Designing a minibinder against a bacterial iron-sulfur cluster assembly protein

A glutamate flanked by a proline and an isoleucine is the landmark of our site, a negative charge between nonpolar neighbours. It sits in a loop of the target, a bacterial iron-sulfur cluster assembly protein. All structures and binding effects described here come from computer prediction rather than laboratory measurement.

Target sequence: MAAQFPIPGIHLSDSARKGLLDAPAGGQPAISGAFDIQQVLDLLRTVYDPEIPVNVVDLGLIYQCEARPIADGGQRVAIKMSMTAPGCGMGDVLKEEARAKVQTLPGVSQVEIEIVWEPPWDQSRMSEAARLQLGLL

Starting minibinder, 93 residues: SRARRRAKARRALAYAREELAAHGLLTPEARRRLDAARRAIESGELVLVAGIPLGPGGVLMSQLHRLEPSFPSPEARRRFRAIRAEVDRILRQ

In silico complex, binder last:
Amino acid sequence: MAAQFPIPGIHLSDSARKGLLDAPAGGQPAISGAFDIQQVLDLLRTVYDPEIPVNVVDLGLIYQCEARPIADGGQRVAIKMSMTAPGCGMGDVLKEEARAKVQTLPGVSQVEIEIVWEPPWDQSRMSEAARLQLGLL
Amino acid sequence: SRARRRAKARRALAYAREELAAHGLLTPEARRRLDAARRAIESGELVLVAGIPLGPGGVLMSQLHRLEPSFPSPEARRRFRAIRAEVDRILRQ
Repeated sequence: MAAQFPIPGIHLSDSARKGLLDAPAGGQPAISGAFDIQQVLDLLRTVYDPEIPVNVVDLGLIYQCEARPIADGGQRVAIKMSMTAPGCGMGDVLKEEARAKVQTLPGVSQVEIEIVWEPPWDQSRMSEAARLQLGLL
Repeated sequence: SRARRRAKARRALAYAREELAAHGLLTPEARRRLDAARRAIESGELVLVAGIPLGPGGVLMSQLHRLEPSFPSPEARRRFRAIRAEVDRILRQ
């Protein structure tokens, strides 16, 4: 499991990730002089699947999201993202959209996004809001 | 209940069709997508979209989501988004 997320710039645990998924979008205060990983998640909430009207965070596609300081004074952001189904060519497009958006954050020097297939995505990873929006509740 | 969700989806579809027509947005593509949503609503079966089994309301929202890029002007897209927002409200009530 990823480490607990007690301070900005470290990777998320399952409990910290779940809490961030349940938090109101755009509600996190800016922290002067420190990088807030919530900014990355907020930007990822603007990245939508081309067929499903749900952002990648609420779909449960973000398996890991970490930031760490690097020597140049900025942040390296590393993201593991999955897809709802294998064999779709949209993975590279979605990956590049997410990377480009995260790269725009002040203080971010490097962005790495890896598409992962394990564990396989399943619908239990979707937030309650996503399930409601899709008519699954 | 399943029947309640299906009834909401029928109302939402009717609203979408009427409003798109009223604003000149019921294009051939819009008709095709609303027909696909209608068939899903009538069958009551889940439909796989991008590997996700969607119910009737979800299918309607997915079809509307995919329809938006077909509208070329900012005014058409703004009107469409207002219609889609009301569809979403109907489905959630």

The glutamate is target Glu51. At the start, the binder's third helix meets it with Ser62, His65 and Arg66, while the preceding binder loop lies against target Ile52, Thr84, Trp121, Gln123, Met126 and Leu134. Each design modifies the best binder so far, called the reference, and replacements always refer to the binder.

In comparison to the starting reference, the binder carrying p.Ala50Tyr/p.Arg66His shows a predicted loss of affinity. Loop residue Ala50 ordinarily rests on target Ile52 and hydrogen-bonds through its backbone to target Thr84, while Arg66 forms a salt bridge with target Glu51. The variant cannot be placed reliably, so crowding by tyrosine and loss of charge are only possible explanations.

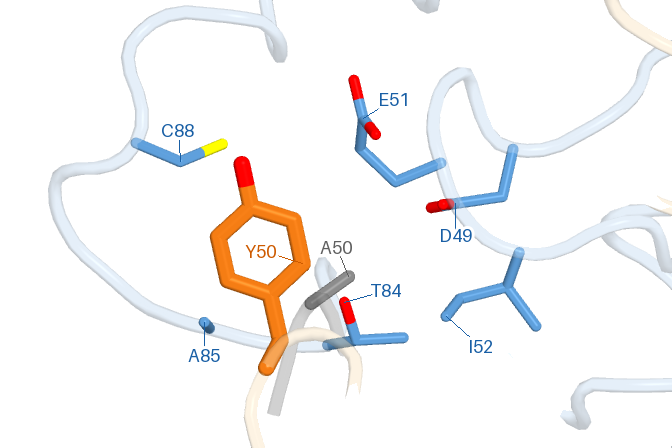
The p.Ala50Tyr replacement near target Glu51, Ile52 and Thr84, with the old side chain gray, the new one orange and target residues blue. These views use one predicted model apiece and draw its polar contacts as dashes; some don't hold up in repeat predictions, and the text doesn't count them.

The prediction for p.Leu54Ile is a large setback. In the reference, this loop leucine lies against target Leu134; with isoleucine, no dependable complex emerges. Both side chains are hydrophobic and of equal size, which suggests that branching next to the backbone suits this loop poorly.

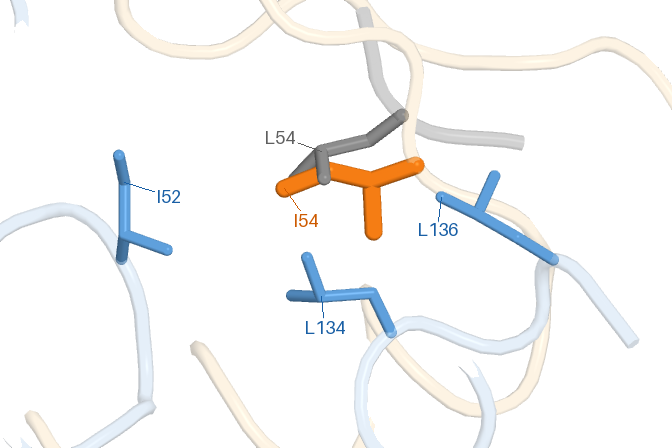
The p.Leu54Ile replacement with target Ile52, Leu134 and Leu136.

Relative to the reference, p.Met61Gln/p.Asp88Arg is predicted to bind better. Met61, in the third helix, only grazes target Pro53 and Gln133, whereas the glutamine amide hydrogen-bonds to both the backbone and side chain of Gln133. Arg88, in the fourth helix, just reaches that same residue. The new bonds plausibly outweigh losses elsewhere, including the backbone bond from binder Gly58 to target Leu134. We carry both replacements forward.

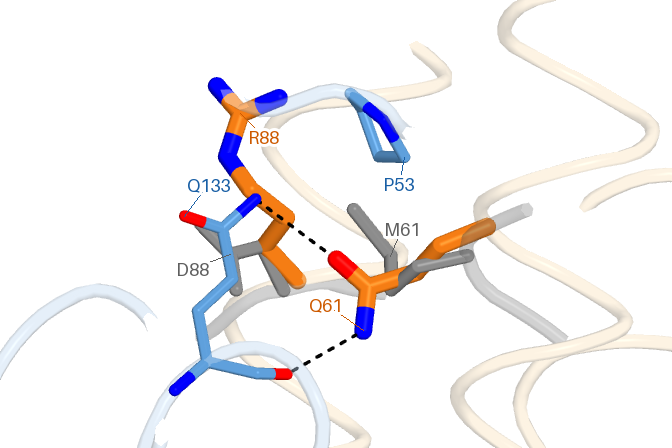
The p.Met61Gln/p.Asp88Arg pair with target Pro53 and Gln133.

Bearing p.Gln61Met/p.Arg79Ala, the binder is expected to bind much less strongly. Restoring methionine removes the hydrogen bonds to target Gln133, while position 79, in the fourth helix, has no stable target contact before or after. This supports a role for the amide, although Arg79 could matter indirectly.

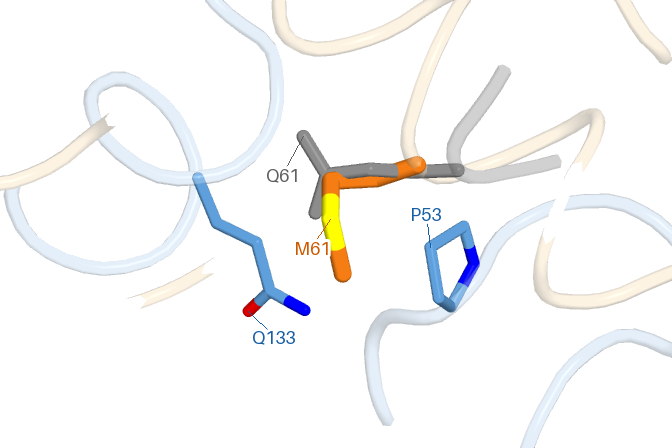
The p.Gln61Met replacement with target Pro53 and Gln133.

If we introduce p.Val49Arg/p.Gly58Ala, we see tighter predicted binding. Loop position 49 trades packing on target Ile52 for a salt bridge to target Glu51 and a hydrogen bond to its backbone. Ala58, in the third helix, adds a methyl group against target Pro53. The binder shifts: its Ala50 loses its earlier contacts, its Ile52 leaves target Ile52 for Gln123 and Leu134, and its Gln61 settles on target Pro53. Either replacement may drive the gain, and both enter the reference.

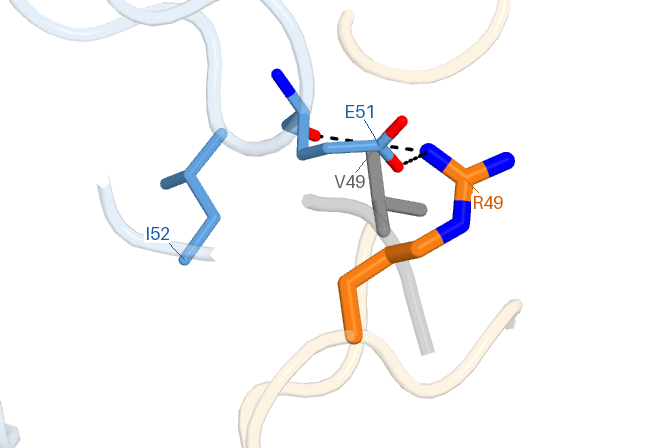
The p.Val49Arg replacement with target Glu51 and Ile52.

Compared with this reference, the binder carrying p.Ala30Val shows a computed gain in affinity. Neither side chain at this second-helix position keeps contact with the target. Elsewhere, binder Arg81 gains a salt bridge to target Glu97, and binder Arg88 a hydrogen bond to target Tyr48. Valine may adjust how the binder's helices pack together, and we keep it.

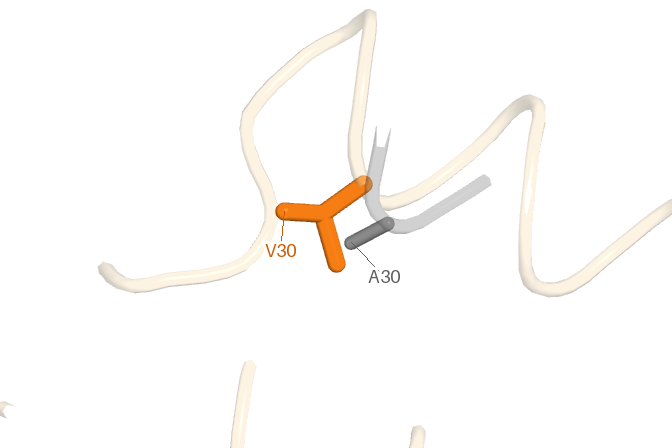
The p.Ala30Val replacement, with no target residue near enough to draw.

For p.Pro53Asn, the modelled result is a major setback. This binder loop proline only brushes target Leu134 and Leu136, and asparagine makes no lasting contact. Nearby, binder Arg49 loses its bond to the target Glu51 backbone, and the bond to target Gln123 passes from binder Ala50 to Gly51. Proline's rigid ring probably helps position its neighbours.

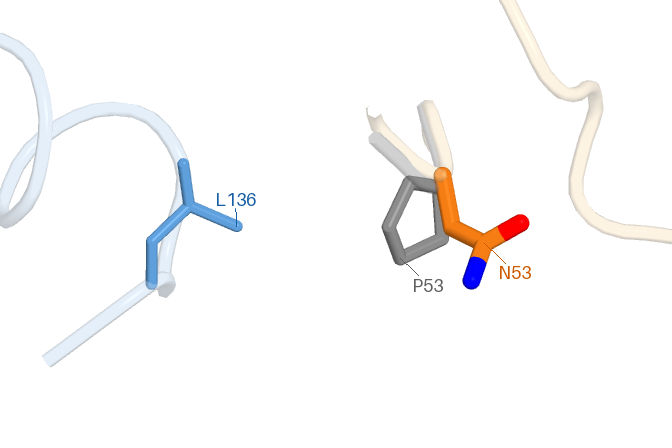
The p.Pro53Asn replacement with target Leu136.

Against the reference, p.Arg49Lys/p.Gln61Trp is predicted to bind far worse. Lysine still touches target Glu51 but makes neither the salt bridge nor the backbone bond. Tryptophan spreads over target Tyr48 and Pro53, the binder moves, and its His65 leaves Tyr48. Positive charge alone may be insufficient at position 49, though the bulky indole could also be responsible.

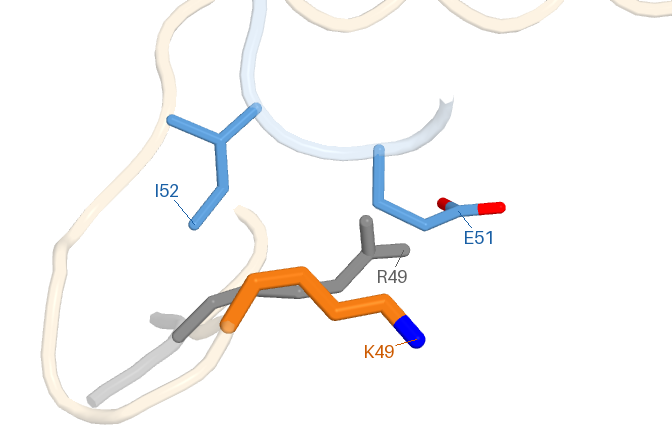
The p.Arg49Lys replacement with target Glu51 and Ile52.

With p.Ser62Arg/p.Glu68Asp in its third helix, the binder is expected to hold the target much less strongly. Ser62 hydrogen-bonds to the backbone of target Pro50; arginine instead pairs with target Glu51. Asp68 retains the packing on target Val93. Meanwhile, binder Arg49 loses its bond to the target backbone and binder Arg81 its bridge to target Glu97. An added salt bridge can thus accompany a net loss.

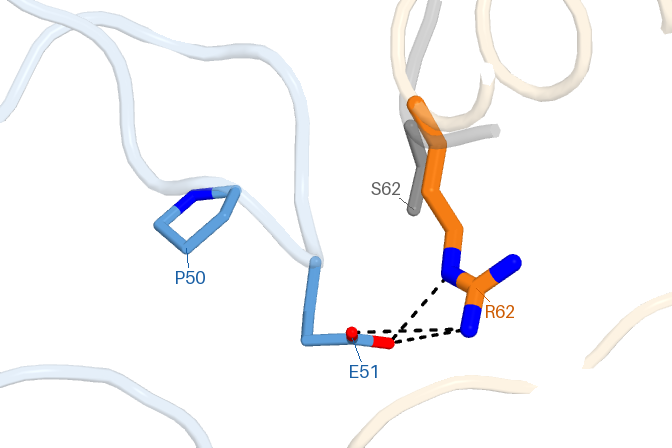
The p.Ser62Arg replacement with target Pro50 and Glu51.

If we make p.Ser62Glu/p.Glu68Ser, the prediction is much looser binding. Ser68 removes a negative charge near target Glu97, but also the side chain that meets target Val93. Glu62 puts a new negative charge near target Glu51. Repulsion there is plausible, but the complex is too uncertain to show it.

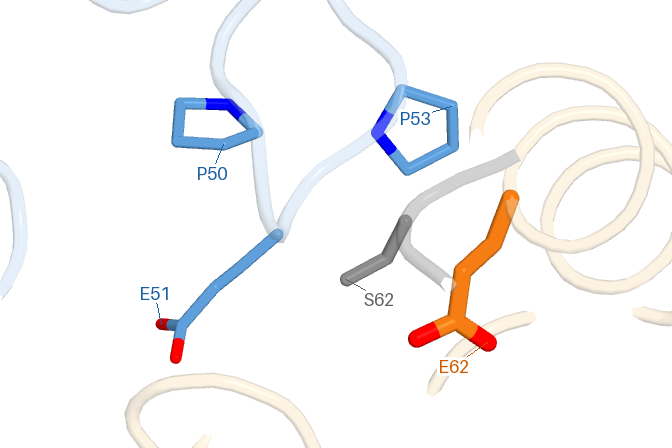
The p.Ser62Glu replacement with target Pro50, Glu51 and Pro53.

In comparison to the reference, the design carrying p.Arg49Met/p.Arg81Ile shows a large predicted loss of affinity. These nonpolar side chains cannot form the salt bridges to target Glu51 and Glu97. Met49 merely skims target Ile52, and Ile81 has no stable partner. The binder shifts its loop onto target Ile52 and Trp121, but that packing apparently fails to compensate.

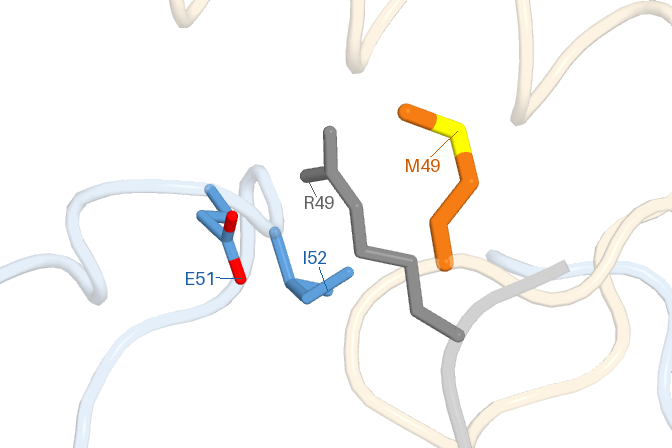
The p.Arg49Met replacement with target Glu51 and Ile52.

The computed verdict on p.Arg49Glu/p.Arg84Lys is a severe setback. Arg84, in the fourth helix, has only a glancing contact with target Tyr48, and lysine preserves its charge. The charge reversal facing target Glu51 is the likelier cause, though we have no trustworthy structure to inspect.

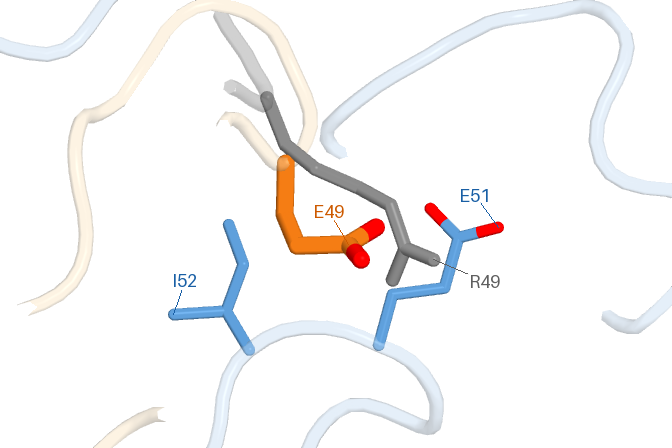
The p.Arg49Glu replacement with target Glu51 and Ile52.

Relative to the reference, p.Arg49Ser is modelled as binding far worse. Short, neutral serine scarcely reaches target Glu51 and Ile52, and both the salt bridge and backbone bond disappear. The binder loop also loses contacts with target Gln123 and Leu134. Because this replacement comes alone, it is our clearest evidence for the value of Arg49.

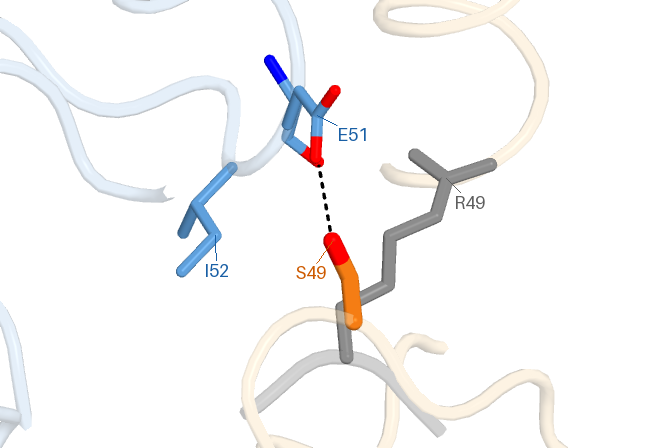
The p.Arg49Ser replacement with target Glu51 and Ile52.

Bearing p.Ser62Tyr/p.Pro69Val, the binder is predicted to bind much more weakly. In the reference, Ser62 bonds to the target Pro50 backbone, and Pro69, further along the helix, rests on target Met90. The variant's placement is unresolved. Tyrosine, like arginine and glutamate, may be too large for position 62, but each comes with a second replacement.

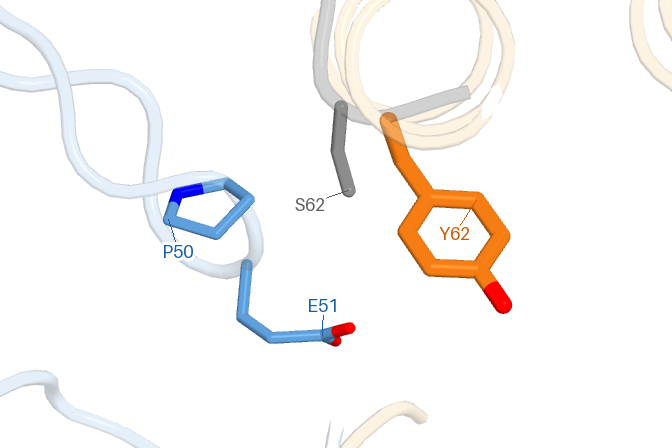
The p.Ser62Tyr variant laid onto the earlier design's pose, with target Pro50 and Glu51.

If we introduce p.Gln61Met/p.Arg88Met, we see looser modelled binding. Met61 packs against target Pro53 as glutamine does. Met88 gives up arginine's hydrogen bond and packing with target Tyr48 and meets target Leu137 instead. Other contacts form at that end of the target, but binder Ile52 leaves target Leu134 and Leu136, so the exchange appears unfavourable overall.

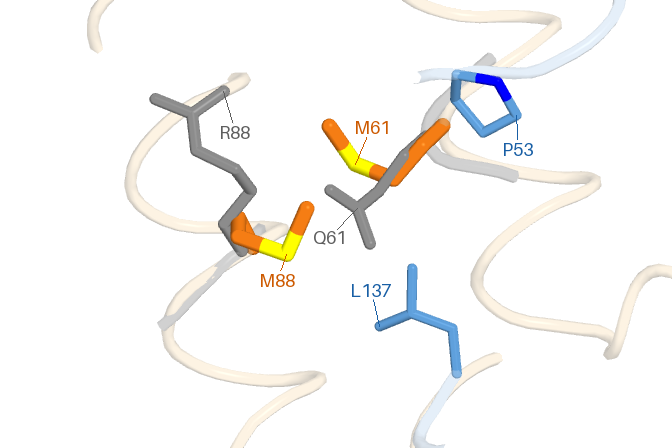
The p.Gln61Met/p.Arg88Met pair with target Pro53 and Leu137, the old binder laid onto the new pose.

Compared with the reference, the binder carrying p.His65Tyr/p.Arg66Lys has lower computed affinity. Tyrosine keeps histidine's packing on target Tyr48, Pro50 and Met90 and adds a bond to the Tyr48 backbone, while lysine preserves the bridge to target Glu51. These local contacts do not explain the decline. It may reflect contacts lost between binder Ala50 and target Gln123, and between binder Arg81 and target Glu97.

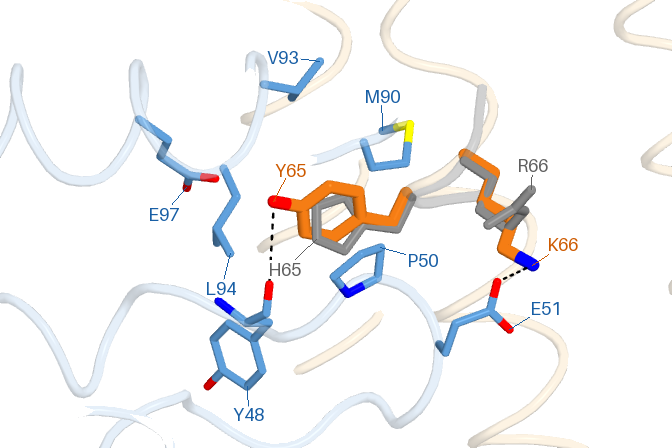
The p.His65Tyr/p.Arg66Lys pair with target Tyr48, Pro50, Glu51 and Met90.

For p.Arg49Ala/p.Arg66Glu, the prediction is a large step backward. In the reference, both arginines form salt bridges with target Glu51, one from the loop and one from the third helix. Alanine has no charge to offer, and glutamate would likely repel that partner, although the variant yields no reliable complex to confirm this.

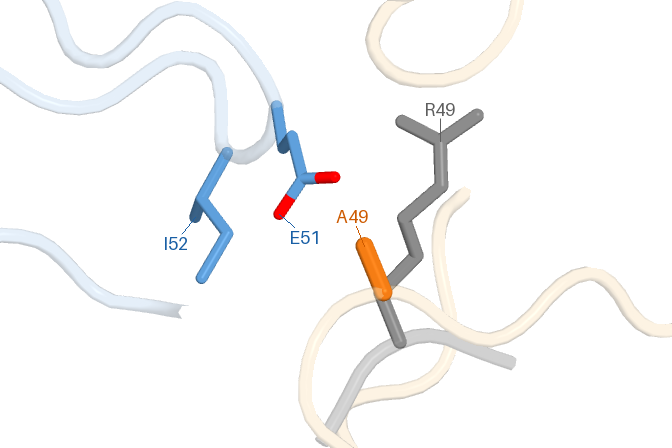
The p.Arg49Ala replacement with target Glu51 and Ile52.

Relative to the reference, p.Glu68Asp/p.Arg81His is expected to bind far worse. The shorter aspartate here loses target Val93, and histidine, shorter than arginine and mostly neutral, loses target Glu97. Binder Pro69 also comes off target Met90, suggesting a poorer fit along this target helix.

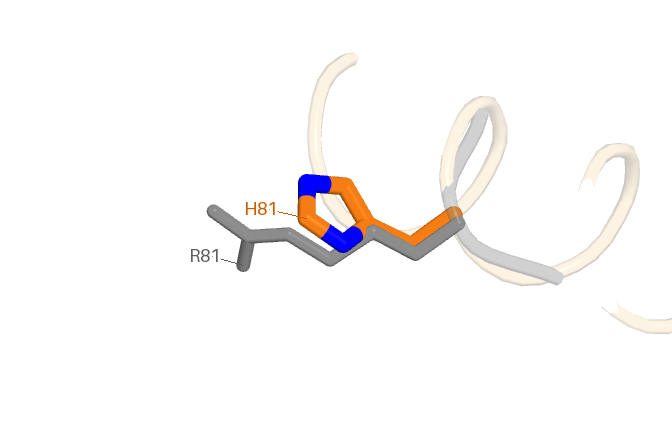
The p.Arg81His replacement, with the old binder laid onto the new pose and no target residue near enough to draw.

Bearing p.Arg49Glu/p.Arg88Glu, the binder is predicted to bind much less strongly. The arginines that engage target Glu51 and Tyr48 both become acidic. Negative charge probably suits this already acidic target loop poorly, but the modelled arrangement is too doubtful to reveal new contacts.

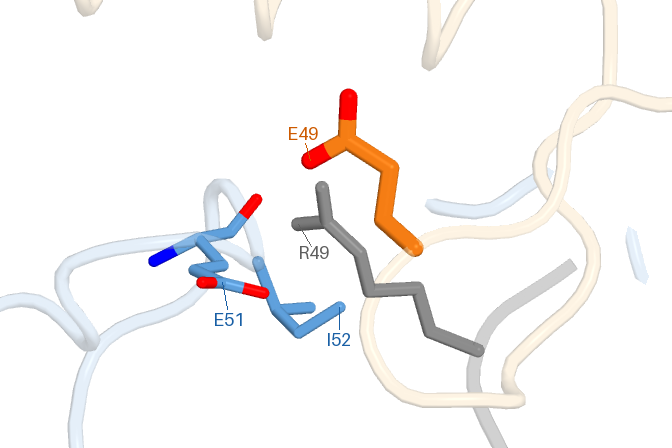
The p.Arg49Glu replacement with target Glu51 and Ile52.

The best design overall carries p.Ala30Val/p.Val49Arg/p.Gly58Ala/p.Met61Gln/p.Asp88Arg. It is predicted to bind far better than the starting binder, and its interface is modelled with confidence.

Final sequence: SRARRRAKARRALAYAREELAAHGLLTPEVRRRLDAARRAIESGELVLRAGIPLGPGAVLQSQLHRLEPSFPSPEARRRFRAIRAEVRRILRQ

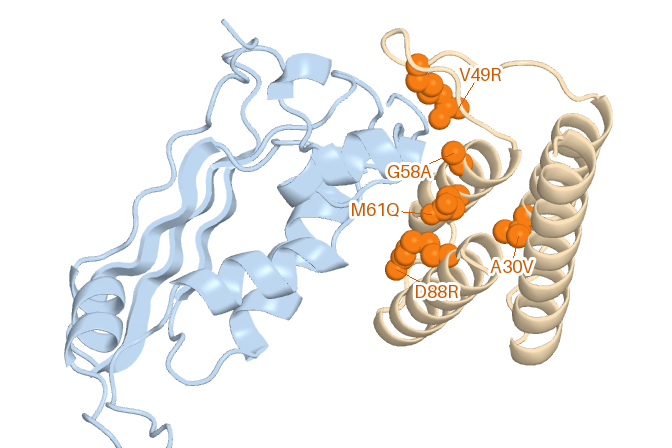
The whole final complex, with the target pale blue, the binder pale orange and the side chains that differ from the start as orange spheres.

The predictions favour a binder that meets target Glu51 with two positive side chains, Arg49 and Arg66, with the firmest evidence for arginine at position 49. From the fourth helix, binder Arg81 pairs with target Glu97 and binder Arg88 bonds to target Tyr48. The third helix supplies a close fit: small Ala58 and polar Gln61 against target Pro53, small Ser62 at the target Pro50 backbone, the His65 ring across target Tyr48, Pro50 and Met90, and Glu68 and Pro69 against target Val93 and Met90. In the binder loop, hydrophobic Ile52 covers target Gln123, Met126, Leu134 and Leu136, while binder Pro53 and the more distant Val30 seem to help indirectly.

The predictions disfavour acidic residues facing target Glu51, the loss of these arginines, larger side chains at binder position 62, and changes likely to reshape the binder loop at positions 53 and 54. Since most replacements come in pairs, we can trust this overall pattern more than the contribution assigned to any one position.